# Mutating a minibinder against a pyridoxamine 5'-phosphate oxidase domain protein

Our target is the pyridoxamine 5'-phosphate oxidase N-terminal domain-containing protein from Eubacteriales.

Target sequence: MEIRNSYEKAIQLINSSNTLALSAIDEYGYPKIYAMEKVVSEDLNKIIFITKRDSNKVRLLNINNKCCVELHTEDDSVCLKGNIEIQEDDETKRKILPSQYVERLERSGMQRYCVLIFTTITVDLYIDGEFDHT

Starting minibinder: MRRYIVTIVLRDKETGEIVAGVRKEVDDLDDLDNYPYDSSNVGLFDLKDLNLIGKVVADEEHKYVQELYVKEIES

Every structure and outcome here is a computed prediction, and none has been measured.

## Gln66Val

We begin in the binder's fourth strand, where Gln66 hydrogen-bonds to the backbone of target Pro31 and rests against target Ile33. With valine there, the model finds binding about as likely, so the start remains the running best. The hydrogen bond disappears and Ile33 is only grazed, suggesting that these contacts are dispensable.

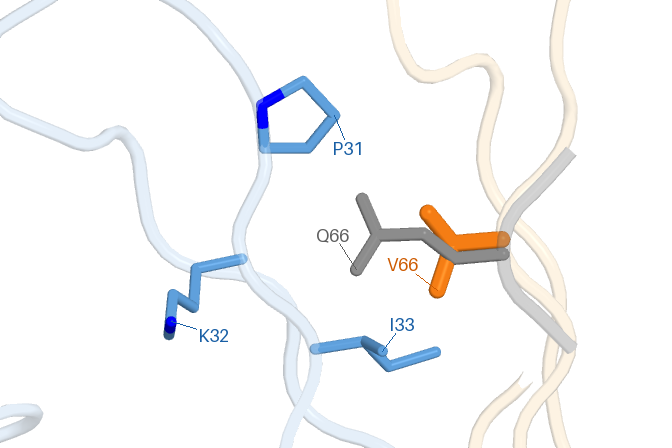
Gln66Val beside target Pro31, Lys32 and Ile33, with the old side chain gray, the new one orange and the target blue. Dashes in these pictures mark polar contacts in a single prediction; the text goes by what most predictions agree on, which may be fewer bonds.

## Lys55Arg

In the third strand, binder Lys55 makes a backbone hydrogen bond to target Glu70 and leans on target His72. The arginine variant is more likely to bind, by the model, and becomes the running best. The backbone bond stays, the His72 contact goes, and binder Asn34 now meets target Asn56. These shifts offer no clear explanation.

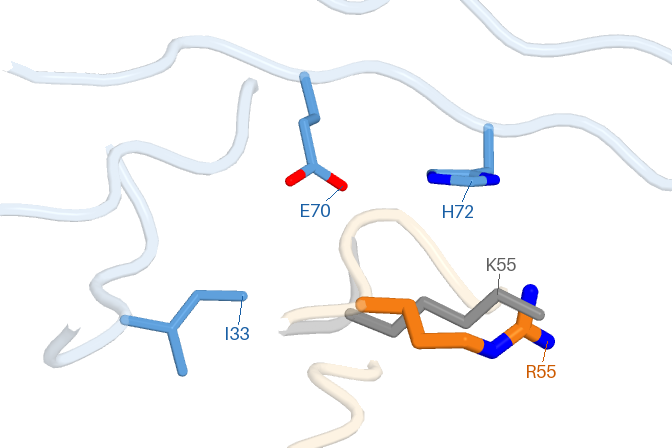
Lys55Arg with target Ile33, Glu70 and His72.

## Leu32Tyr/Gln66Glu

Next we mutate binder Leu32, a loop residue grazing target Tyr34, together with Gln66, beside target Pro31 and Ile33. Predicted binding becomes far less likely. The model cannot place this variant reliably. Either the larger ring or the new negative charge could be responsible.

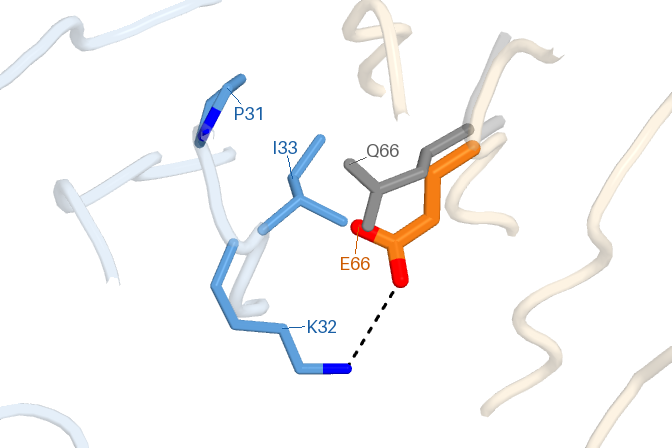
Gln66Glu with target Pro31, Lys32 and Ile33.

## Asp49Asn/Val57Phe

Binder Asp49 sits in a loop without lasting target contact, while Val57, in the third strand, brushes target Pro31. Together, the mutations make binding more likely in the model, and we carry both forward. Neither adds a direct contact. Elsewhere, binder Tyr35 gains a backbone hydrogen bond to target Lys32, and binder Asn34 leaves target Asn56. The benefit may be indirect, and we cannot assign it to either mutation.

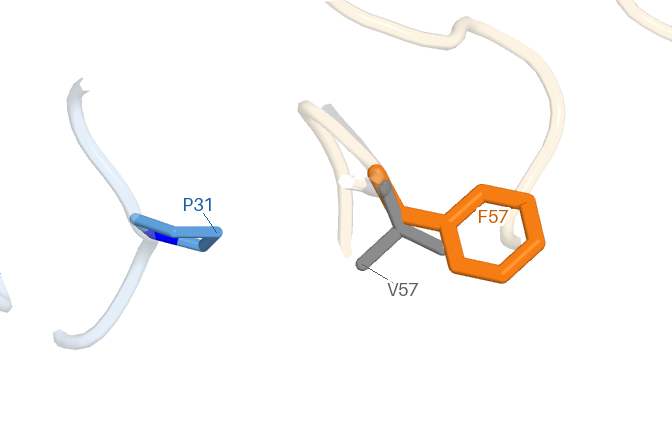
Val57Phe beside target Pro31.

## Asp30Pro

Now proline replaces binder Asp30, a loop residue that nestles against target Thr51 and Lys52, hydrogen-bonds to Thr51 and the Lys52 backbone, and forms a salt bridge with target Lys57. By the model, this variant is much less likely to bind. No dependable complex emerges, plausibly because proline removes the carboxylate serving that polar patch and also constrains the loop.

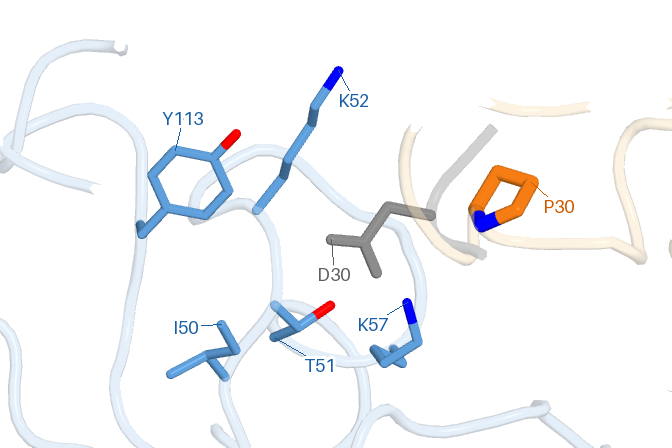
Asp30Pro near target Thr51, Lys52 and Lys57.

## Leu29Phe/Asp33Tyr

In the same binder loop, Leu29 lies against target Ala35, Met36 and Glu37. Binder Asp33 touches target Ser55 and Asn56, hydrogen-bonds to the Asn56 and Lys57 backbones, and pairs with Lys57's charge. Making both aromatic sharply lowers the modelled likelihood of binding. The binder's placement becomes uncertain; crowding, the lost charge or both may explain it.

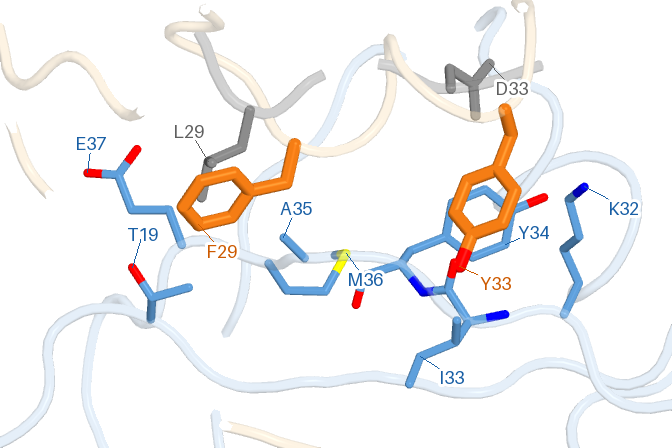
Leu29Phe/Asp33Tyr laid onto the earlier pose, near target Tyr34, Ala35, Met36 and Glu37.

## Asp33Gly/Leu52Pro

This variant strips binder Asp33 of the side chain engaging target Asn56 and Lys57, and replaces third-strand Leu52, which skims target His72. It is far less likely to bind, according to the model, which finds no convincing arrangement. Losing aspartate may matter, but proline could also disrupt the strand.

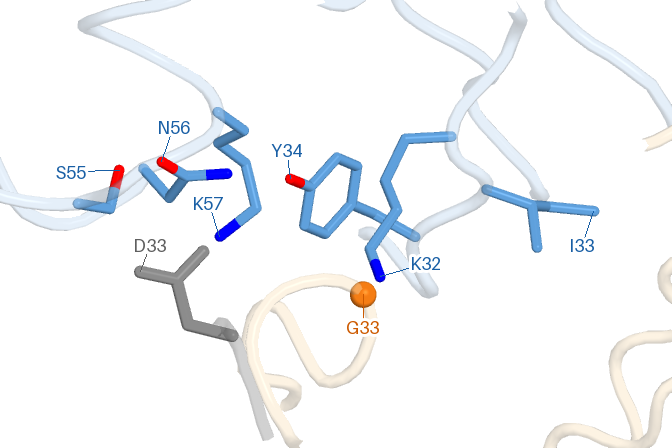
Asp33Gly laid onto the earlier pose, near target Ser55, Asn56 and Lys57.

## Arg55Tyr/Ala58Trp

Binder Arg55 bonds to target Glu70 through its backbone, and loop residue Ala58 just reaches target Tyr30. With aromatics at both, the model rates binding much less likely. Tyr55 keeps the bond and meets target His72, while Trp58 only grazes Tyr30. Binder Tyr35, however, loses its hold on target Lys32 and Ile33, so the added bulk may disturb the fit.

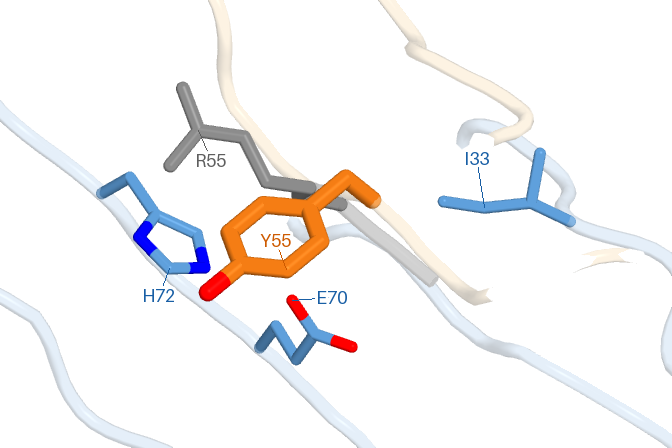
Arg55Tyr with target Ile33, Glu70 and His72.

## Val56Leu

Binder Val56, in the third strand, sits against target Pro31 and Ile33. Lengthening it to leucine leaves the variant far less likely to bind in the model. Both contacts survive, but binder Asp33 loses its bonds to target Lys57, and binder Tyr35 its backbone bond to target Lys32. Perhaps the longer side chain nudges the partners out of alignment.

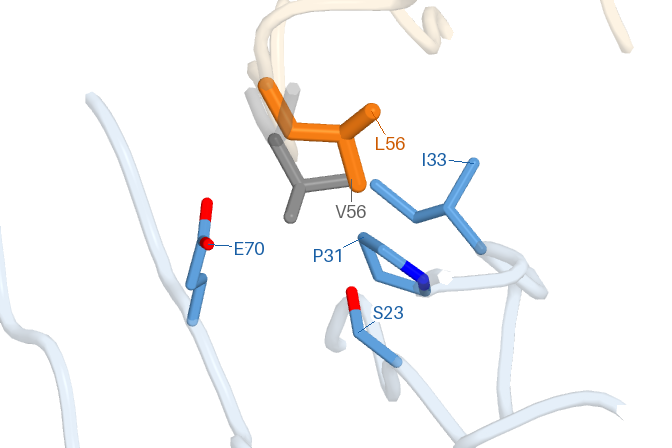
Val56Leu among target Ser23, Pro31, Ile33 and Glu70.

## Ile8Met

In the binder's first strand, Ile8 lightly touches target Ile33. With methionine, the computed chance of binding falls steeply. Met8 meets Ile33 more fully, and binder Ile53 and Leu68 gain contacts too. Yet binder Asp30 loses its hydrogen bond to target Lys52, and Asp33 its bonds to target Lys57. Extra packing apparently cannot repay those polar losses.

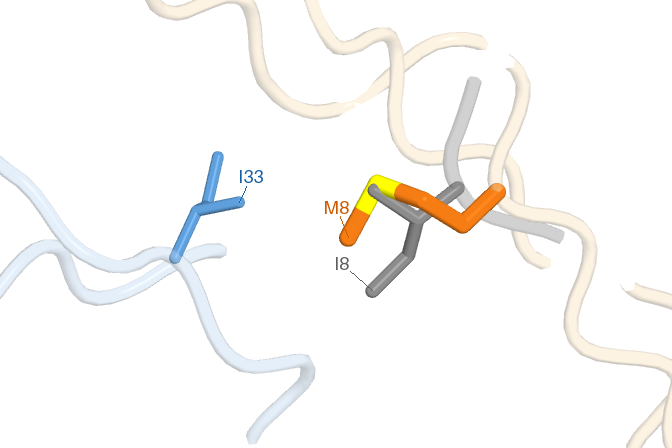
Ile8Met beside target Ile33.

## Pro36Ser

Binder Pro36 is a loop residue with no persistent target contact. The model judges the serine variant more likely to bind, making it our running best. Serine has no steady partner either, but binder Leu29 now reaches target Thr19. Releasing proline's constraint may let the loop settle more comfortably.

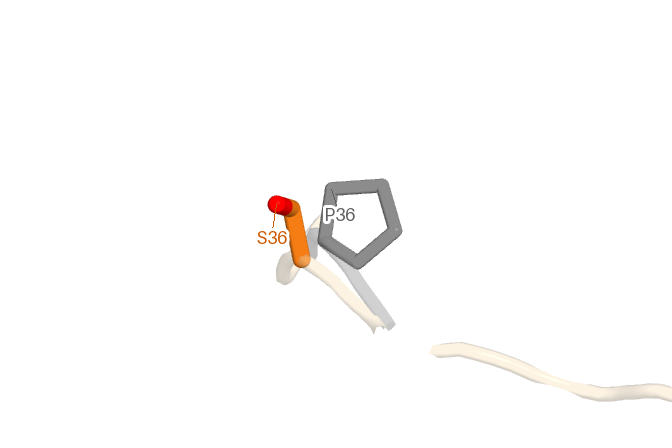
Pro36Ser, with no target residue close enough to draw.

## Val6Leu

Back in the first strand, binder Val6 grazes target Ala35. Leucine leaves the predicted likelihood of binding essentially unchanged, so we keep valine. The contact remains light, suggesting room to spare. Binder Asp28 gains a salt bridge to target Lys52, and binder Leu68 meets target Tyr34, without evident benefit.

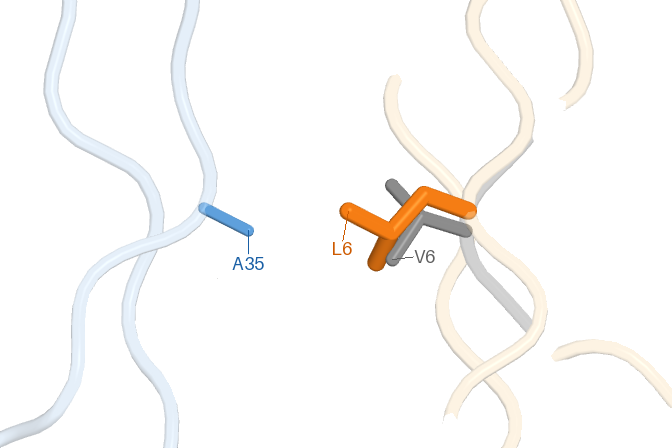
Val6Leu beside target Ala35.

## Phe57Pro/Gln66Lys

Here two binder strand residues change: Phe57, which brushes target Pro31, and Gln66, which bonds to Pro31's backbone and touches target Ile33. Binding is far less likely, by the model, and no reliable placement results. Proline may break the strand's hydrogen bonding, or lysine's charge may suit this nonpolar patch poorly.

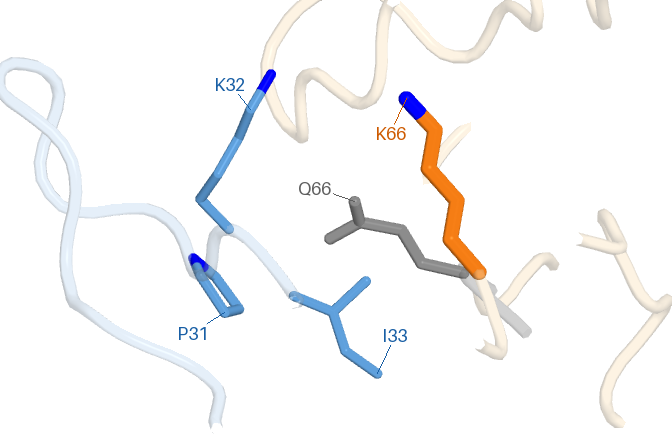
Gln66Lys laid onto the earlier pose, with target Pro31, Lys32 and Ile33.

## Arg55Leu

We return to binder Arg55 and its backbone bond to target Glu70. The leucine variant is about as likely to bind in the model, so arginine stays. Leucine preserves the bond and touches target His72, while binder Leu52 loses its own His72 contact. Positive charge seems unnecessary here.

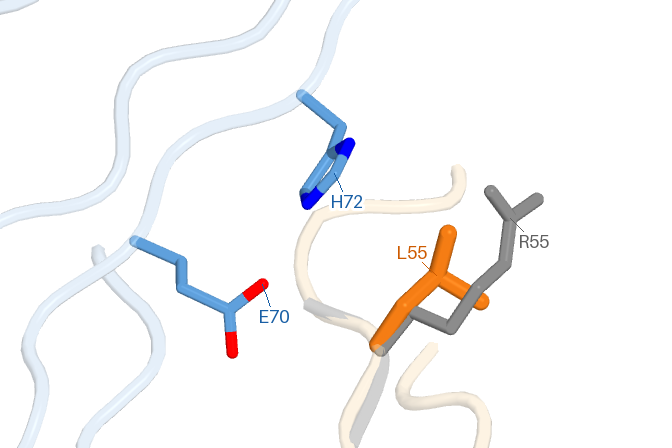
Arg55Leu with target Glu70 and His72.

## Ile53Val

Binder Ile53, in the third strand, covers target Thr19, Leu20 and Ala21 and shares a backbone hydrogen bond with target His72. Shortening it to valine makes little difference to predicted binding, and the running best stands. All those contacts persist, so a smaller branched side chain appears sufficient.

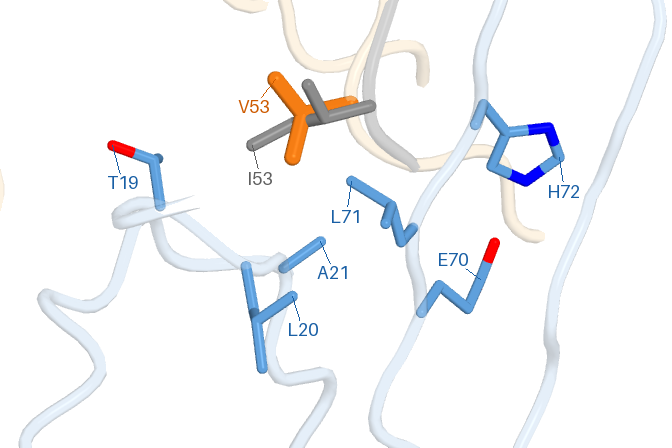
Ile53Val with target Thr19, Leu20, Ala21 and His72.

## Gly54Ser

Next door, binder Gly54 lightly contacts target Ala21, Ile33, Glu70 and His72. Serine makes the design much less likely to bind, by the model. There is no trustworthy complex to inspect, but the strand probably runs too close to the target to admit a side chain.

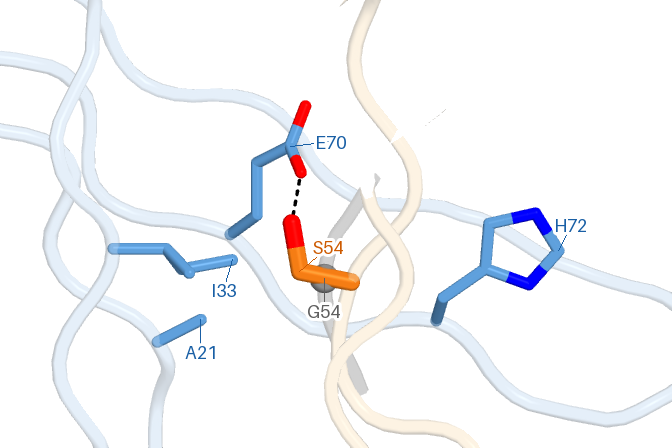
Gly54Ser among target Ala21, Ile33, Glu70 and His72.

## Phe57Leu/Ala58Leu

Binder Phe57 and Ala58 skim target Pro31 and Tyr30, respectively. With leucine at both, the model's verdict hardly moves, and neither is kept. Their contacts stay light, although binder Asp59 now rests on target Tyr30. This looks like a tolerant edge of the interface.

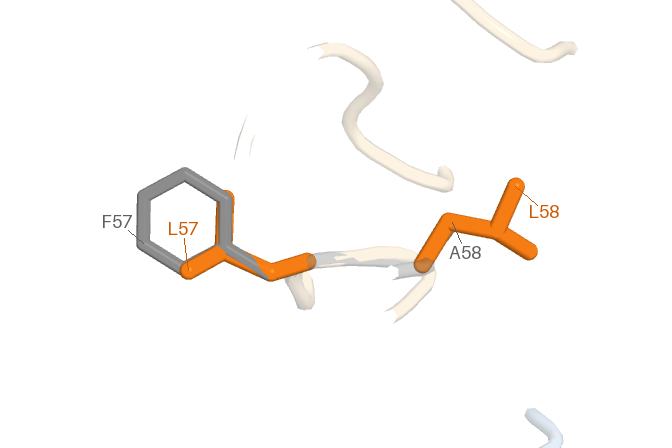
Phe57Leu/Ala58Leu, with no target residue close enough to draw.

## Arg55Ala

Now we trim binder Arg55, still bonded through its backbone to target Glu70, down to alanine. Modelled binding is about as likely as before, and the running best is unchanged. The bond survives, suggesting that the backbone does the work. Arginine's earlier advantage over lysine, seen in a different background, remains unexplained.

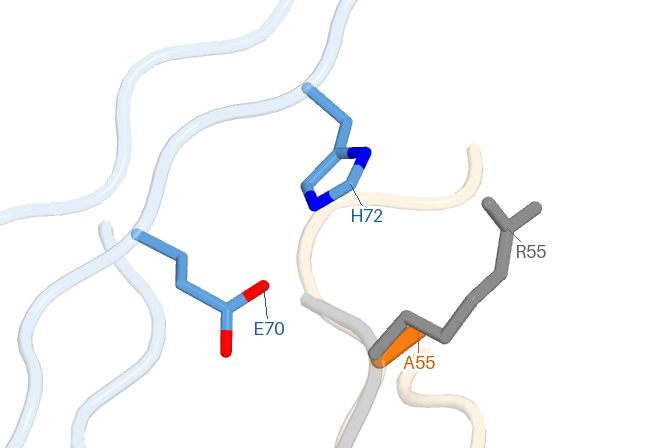
Arg55Ala with target Glu70 and His72.

## Pro36Ser/Asp49Asn/Lys55Arg/Val57Phe

These retained mutations give the overall best design. By the model, it is far more likely to bind than the start, and its interface is confidently predicted.

Final sequence: MRRYIVTIVLRDKETGEIVAGVRKEVDDLDDLDNYSYDSSNVGLFDLKNLNLIGRVFADEEHKYVQELYVKEIES

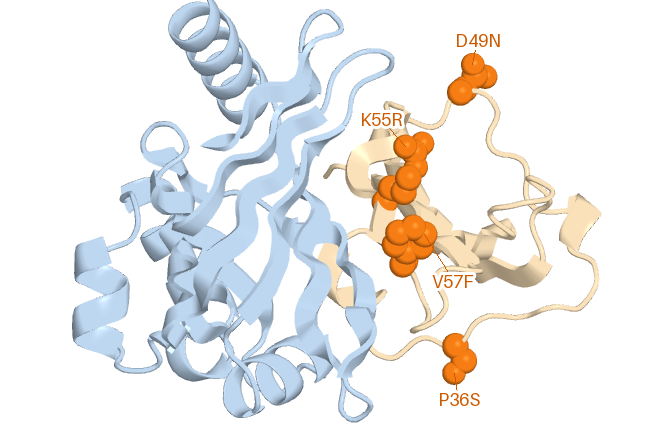
The final complex, with the target pale blue, the binder pale orange and side chains that differ from the start as orange spheres.

So what does this target want? The predictions favor an acidic binder loop, with Asp30, Asp31 and Asp33 facing the patch around target Lys52 and Lys57. Binder Leu29 and Tyr35 flank them, and serine is preferred to proline at position 36.

They also favor modest hydrophobic side chains at binder positions 8, 53, 56, 68 and 70, covering target Thr19, Ala21, Pro31, Ile33 and Ala35. Binder positions 53 and 55 supply backbone hydrogen bonds to target His72 and Glu70, with glycine between them. Position 55 accepts arginine, leucine or alanine, and position 66 glutamine or valine.

The predictions argue against proline at binder position 30, serine at 54, and longer side chains at 8 or 56. Replacing Asp33, charging position 66, putting proline in the third strand and adding pairs of aromatics also look risky, though that evidence comes only from double mutations. Above all, the predictions favor packing that leaves the acidic loop's hydrogen bonds and salt bridges intact.